# Designing a minibinder for RNA polymerase subunit omega

The target is DNA-directed RNA polymerase subunit omega from Nitrosomonas eutropha.

Target sequence: MARITVEDCLKVIPNRFNMTLAATVRARQISVGSTPMIDAGRDKPIVIALRELAQKKYNENILNTIR

Starting binder sequence: SDETLEEAFQKTGQLIFKEAYIFLGKVKLAASLGVKVKEDEVYRRLKRLRRKLKRLLKRMKRSGASSSVLRIVANTREEIKRVMRKIKRKLAAQ

The predicted pose of the binder on its target:
């Protein structure tokens, strides 16, 4: 759980382009003030977003929230 | 199977999009809050990111990225251009 793998994230979003894009969208939400859905500690927003994804806190549908 | 997450971002070219999208969000947040920014530094960084996104779009098209994914990146680049125009007008008025 402390260590995030590509495999863990790909189980949730099975496309590398879509997976990295979704995590980037979530990382920006966190960067601009959204509350993490996990215990974030001192992690950078992109790390928090990847940890959230590996824990299935969001999925590919997050891409529908941007235009 | 031992691929790091940074390597996955590198292989997809998404490090560039990540930098651009997150920075753009911070610039827009600062503007909405009325926070003073160093406009010349922000403009220069946006200009560099705009060029990097143009190259990324070409790579993504060659790699067969879907139209929806391409649109997200292209829209981000267009938004950077709009913010750059606003900043350029402010700098010219000084």
């Amino acid at each position: 759980m402390a260590r995030i793998t590509v495999e863990d994230c790909l189980k949730v979003i099975p496309n590398r382009f879509n997976m990295t894009l979704a995590a980037t969208v979530r990382a920006r939400q966190i960067s601009v003030g959204s509350t993490p859905m996990i215990d974030a500690g001192r992690d950078k927003p992109i790390v928090i977003a990847l940890r959230e994804l590996a824990q299935k806190k969001y999925n590919e549908n997050i891409l529908n929230t941007i235009r | 199977s031992d691929e790091t997450l940074e390597e996955a971002f590198q292989k997809t070219g998404q490090l560039i999009f990540k930098e651009a999208y997150i920075f753009l969000g911070k610039v827009k947040l600062a503007a909405s809050l009325g926070v003073k920014v160093k406009e010349d530094e922000v403009y220069r960084r946006l200009k560099r990111l705009r060029r990097k996104l143009k190259r990324l779009l070409k790579r993504m098209k060659r790699s067969g990225a879907s139209s929806s994914v391409l649109r997200i990146v292209a829209n981000t680049r267009e938004e950077i251009k709009r913010v750059m125009r606003k900043i350029k007008r402010k700098l010219a008025a000084q």

Every structure and binding outcome described here is a computed prediction, and nothing has been measured.

## The helices facing the target

What happens when the binder changes from F to H at position 9? The variant is predicted to bind worse than the starting design. In helix 1, F9 rests against target T20, I46 and L50, whereas with H9 the binder cannot be placed with confidence. Histidine keeps a ring, but a smaller and more polar one, which probably suits this largely hydrophobic patch less well. The starting sequence remains the working design, the one on which each new variant is built.

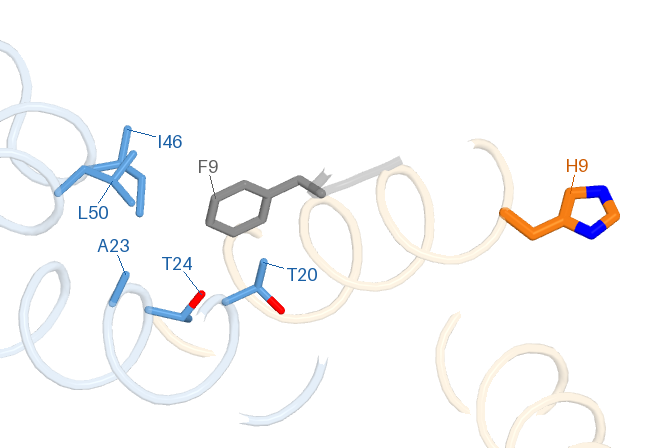
F to H at position 9, overlaid on the earlier pose near target T20, A23, T24, I46 and L50, with the old side chain gray, the new one orange and target residues blue. Only one of the repeated predictions is pictured each time, with dashes for its possible hydrogen bonds; some don't hold up in repeat predictions, and the text doesn't count them.

How about Y to Q at position 21? This too is predicted to bind worse. Binder Y21, in helix 2, lies across target T24, V25, R28 and I66 and makes a backbone hydrogen bond with R28. The variant has no reliable pose, which suggests that a slim, flexible amide cannot stand in for the broad aromatic ring.

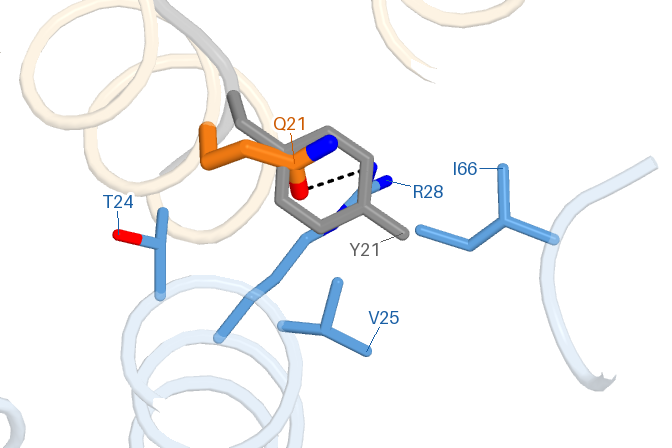
Y to Q at position 21, with target T24, V25, R28 and I66.

What follows from pairing A to G at position 8 with G to A at position 25? The pair is predicted to bind worse than the working design. Binder A8 in helix 1 only grazes target V6 and T20, as binder G25 in helix 2 grazes target R28 and V32, yet the variant's placement is uncertain. Glycine may loosen the first helix, or the added methyl may crowd the target at the second; the two effects cannot be separated here.

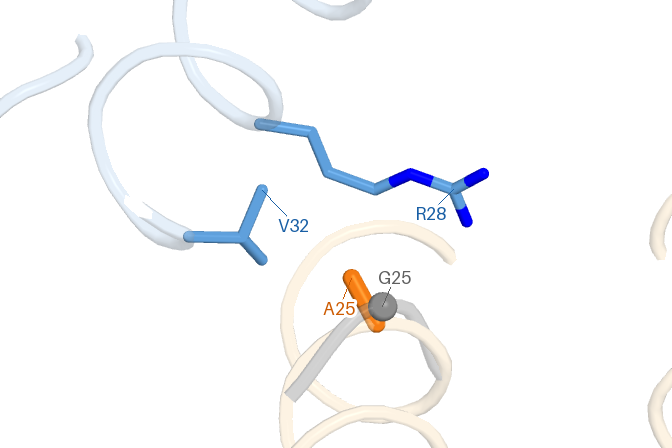
G to A at position 25, overlaid on the earlier pose beside target R28 and V32.

And Y to D at position 21? With aspartate, the binder is predicted to bind worse. No dependable pose replaces the one in which tyrosine covers target T24, V25, R28 and I66. A negative charge might seem a natural partner for target R28, but this result and the glutamine one together suggest that the ring's packing surface matters more.

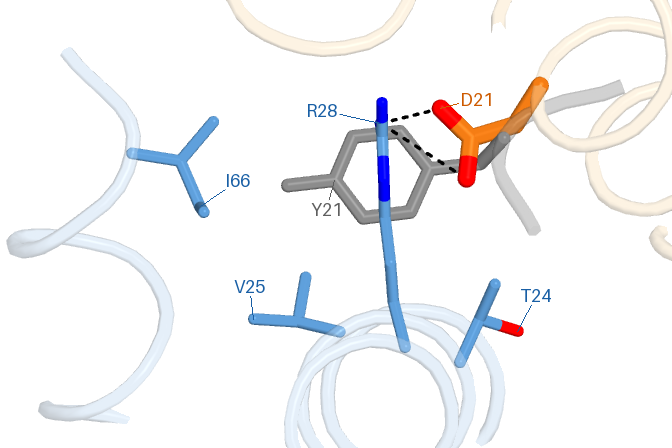
Y to D at position 21, with target T24, V25, R28 and I66.

What does V to K at position 69 do? It yields a variant predicted to bind worse. Binder V69 reaches from helix 4 to target L21, and with lysine there the complex is poorly defined. A long, charged side chain is probably costly to shield from water against a leucine.

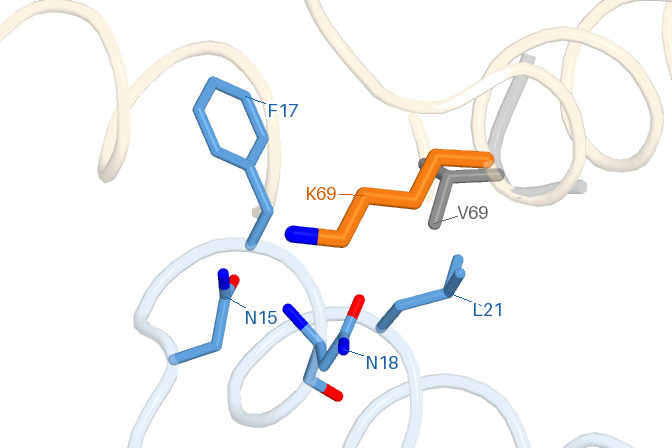
V to K at position 69, overlaid on the earlier pose near target N15, F17, N18 and L21.

## Helix 2 and the ends of the interface

How does the binder fare with F to W at position 17 and K to M at position 18? It is predicted to bind better, and both replacements enter the working design. These helix 2 residues keep their partners: binder W17 meets target L21 and T24, and binder M18 meets target T24 and I46. Tryptophan offers a larger ring, while methionine offers a flexible chain without lysine's charge. Either could improve the fit to this mostly nonpolar surface, but neither is tested alone.

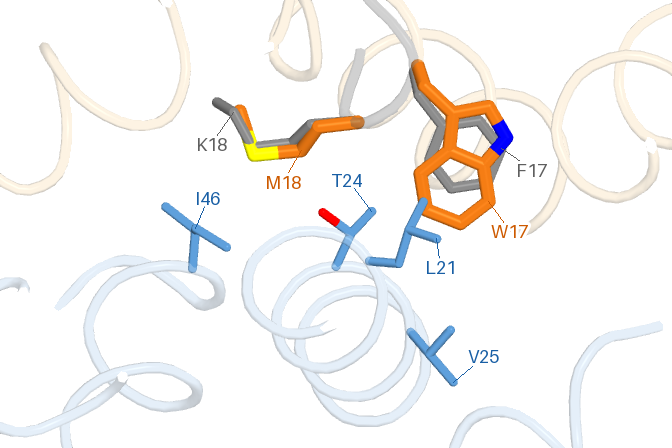
F to W at position 17 and K to M at position 18, with target L21, T24, V25 and I46.

What about L to R at position 29? The result is predicted to bind worse than the new working design. Like the leucine it replaces in helix 2, binder R29 touches target V32, and it adds a hydrogen bond to that residue's backbone. Elsewhere, however, binder F9 loses target L50 and binder V69 loses target L21. The new bond apparently does not repay the lost hydrophobic packing.

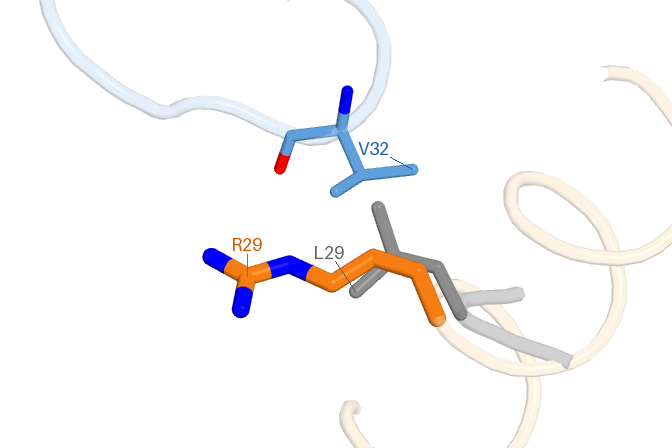
L to R at position 29, beside target V32.

Where does L to K at position 5 lead? To a variant that is predicted to bind worse. Early in helix 1, binder L5 nestles among target I4, T5, V6 and L50, whereas lysine finds no lasting partner. The binder shifts, and its F9 comes away from target T20, I46 and L50. The leucine therefore seems to help seat its neighbors as well as itself.

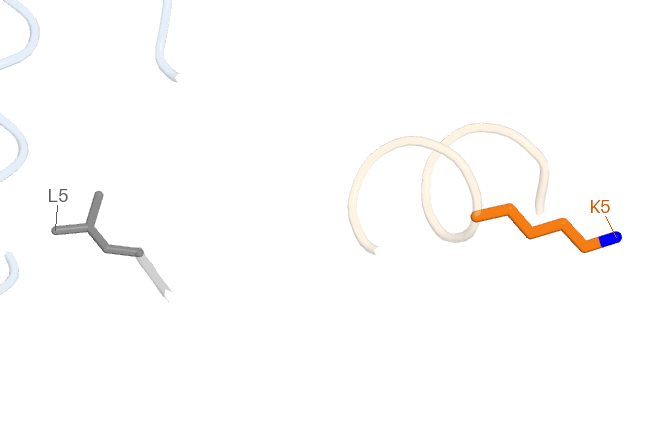
L to K at position 5, with the old binder overlaid on the new pose and no target residue near enough to draw.

What is the effect of I to Q at position 22? This variant is predicted to bind far worse. Binder I22 in helix 2 leans on target R28, and glutamine leaves the binder without a convincing pose. Arginine has a hydrocarbon stem beneath its charged tip, which may explain why a nonpolar neighbor suits it here.

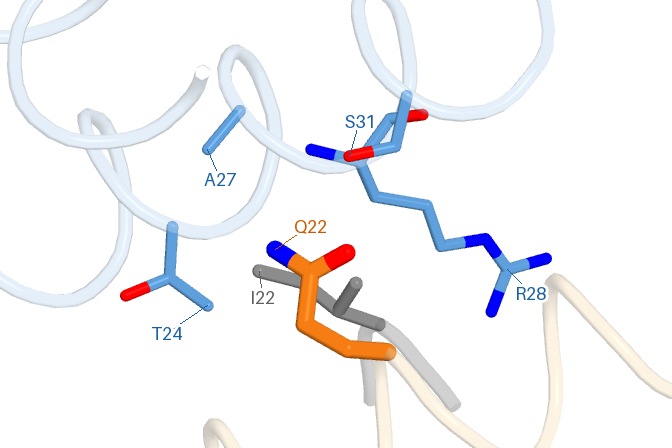
I to Q at position 22, with target T24, A27, R28 and S31.

## Helices 1 and 4

How does F to E at position 9 compare with the working design? It is predicted to bind far worse. Phenylalanine covers target T20, I46 and L50, while glutamate gives no trustworthy arrangement of the two chains. As with histidine, the likely problem is polarity on a hydrophobic patch, now with a full negative charge.

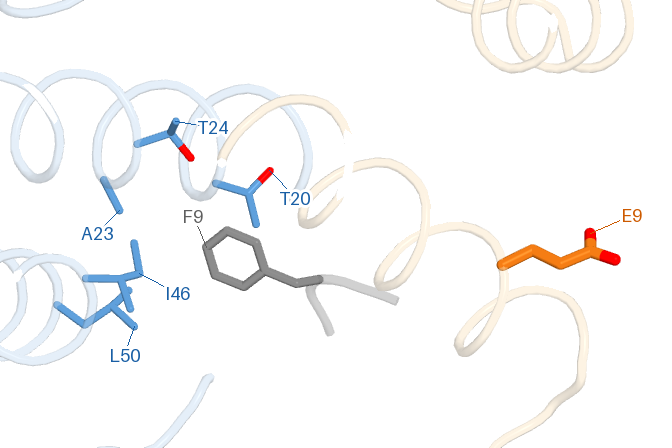
F to E at position 9, overlaid on the earlier pose near target T20, A23, T24, I46 and L50.

What comes of K to R at position 11? The variant is predicted to bind about as well as before, and the working design keeps lysine. Neither side chain holds a steady contact with the target from this spot in helix 1, so exchanging one positive residue for another plausibly changes little.

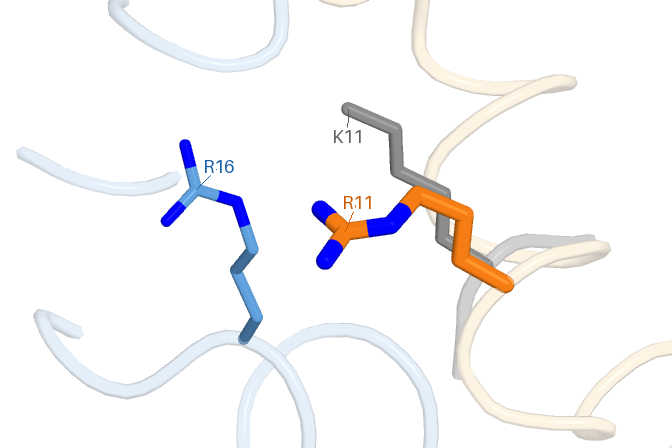
K to R at position 11, with target R16.

And V to A at position 69? With alanine, the binder is predicted to bind far worse. Valine touches target L21, and the shortened variant cannot be positioned reliably. Since lysine also fares poorly, the site seems to need both nonpolar character and some bulk, although this modest contact does not by itself explain so large a drop.

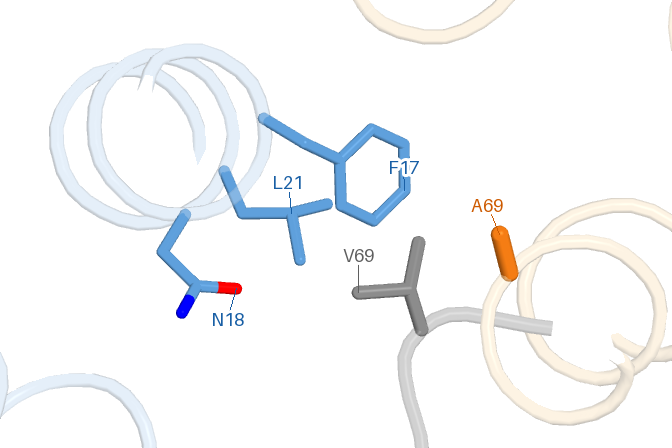
V to A at position 69, with target F17, N18 and L21.

## Along helices 1 and 2

What happens with Q to E at position 14? The variant is predicted to bind far worse. Binder Q14, early in helix 2, sits against target T20; with glutamate, no clear pose emerges. The two side chains are nearly the same shape, so the added charge is the likely cause.

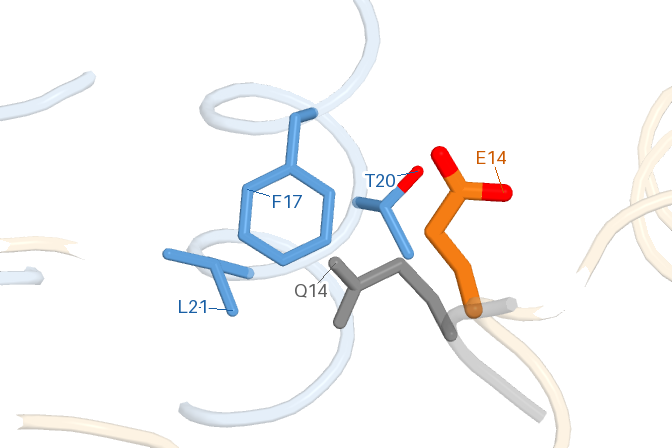
Q to E at position 14, with target F17, T20 and L21.

What about Q to L at position 14? This one is predicted to bind far better, and it becomes the working design. Binder L14 keeps the contact with target T20 and also reaches target F17 and L21. Farther along the helix, binder M18 gains target T20 and binder I22 gains target T24, while in helix 1 binder F9 gains target M19. The order at this position, nonpolar above neutral polar above charged, points to a hydrophobic site whose filling helps both helices settle.

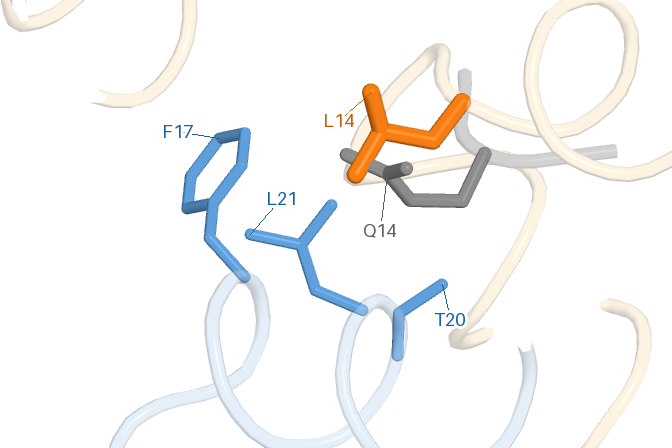
Q to L at position 14, with target F17, T20 and L21.

How does the binder respond to A to F at position 8? It is predicted to bind better, so the replacement is carried forward. Alanine in the working design touches only target V6, whereas phenylalanine spreads across target V6, L10, R16 and M19. Binder L5 gives up target V6 and binder F9 gives up target M19, but the surface newly covered by the ring appears to outweigh those losses.

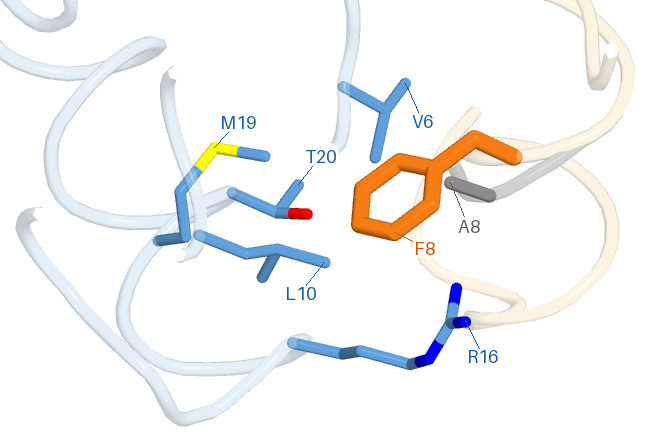
A to F at position 8, with target V6, L10, R16, M19 and T20.

What if I to V at position 22 comes together with G to P at position 25? The combination is predicted to bind far worse. In the working design, binder I22 presses on target T24 and R28, and binder G25 brushes target R28 and V32; the variant has no well-defined pose. Valine shortens a packing side chain, and proline, lacking a backbone amide hydrogen, tends to disrupt a helix. Either or both could be responsible.

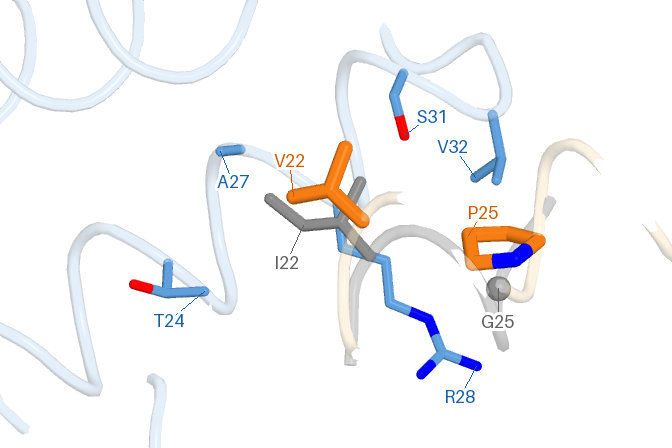
I to V at position 22 and G to P at position 25, with target T24, A27, R28, S31 and V32.

What results from E to K at position 3 alongside F to I at position 8? The variant is predicted to bind worse, and neither replacement is kept. Binder E3, in a loop, forms a salt bridge with target R16 in the starting design, but by now it has no steady partner, and lysine finds none either. Binder I8 retains target V6 but misses L10, R16 and M19. Binder V69 gains target F17, while binder F9, M18 and I22 lose target L50, T20 and T24, respectively. Losing the ring's reach is a plausible explanation, though the charge reversal may also contribute.

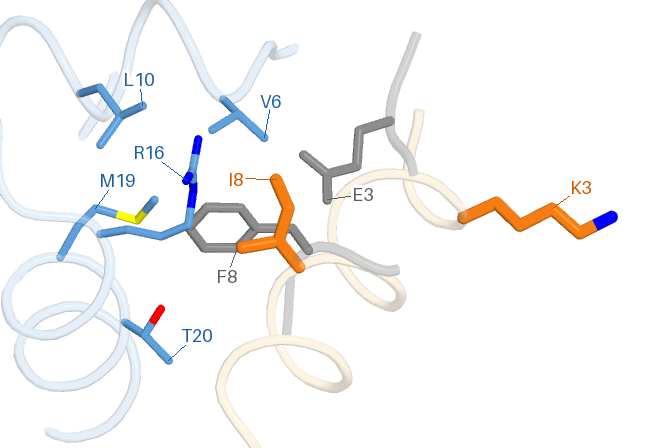
E to K at position 3 and F to I at position 8, with target V6, L10, R16, M19 and T20.

## The whole interface

The best design overall combines A to F at position 8, Q to L at position 14, F to W at position 17 and K to M at position 18. It is predicted to bind far better than the starting design, and its interface is modelled with confidence.

Final binder sequence: SDETLEEFFQKTGLLIWMEAYIFLGKVKLAASLGVKVKEDEVYRRLKRLRRKLKRLLKRMKRSGASSSVLRIVANTREEIKRVMRKIKRKLAAQ

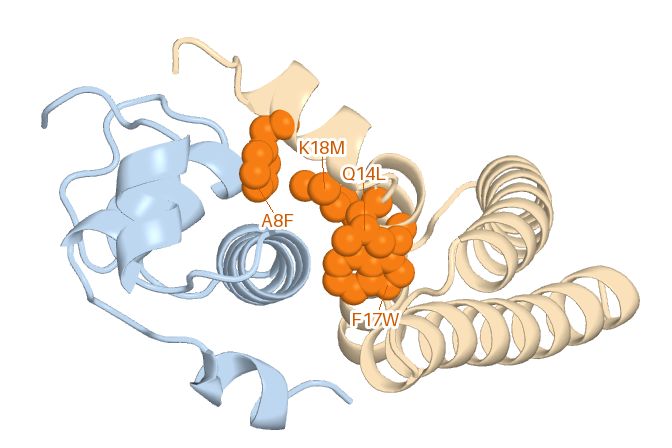
The final complex, with the target pale blue, the binder pale orange and the side chains that differ from the start as orange spheres.

What, then, does this target want from a binder? The predictions favor a broad hydrophobic face. On helix 1, that means leucine at position 5 against target L50, an aromatic ring at position 8 over target V6, L10, R16 and M19, and another at position 9 over target T20, I46 and L50.

On helix 2, they favor leucine at position 14 against target F17, T20 and L21, the replacement with the largest predicted gain. Binder W17 and M18, supported only as a pair, meet target T24, while an aromatic residue at position 21 and isoleucine at position 22 lie against target R28. Leucine is preferred to arginine at position 29. On helix 4, valine is preferred to lysine or alanine at position 69, even though it is not among the final model's steady contacts.

The predictions argue against polar or charged replacements at these packing positions, against trimming their side chains, and against trading hydrophobic contact for a hydrogen bond at the edge. They also suggest keeping glycine at position 25, with the caution that it is only ever replaced alongside another residue.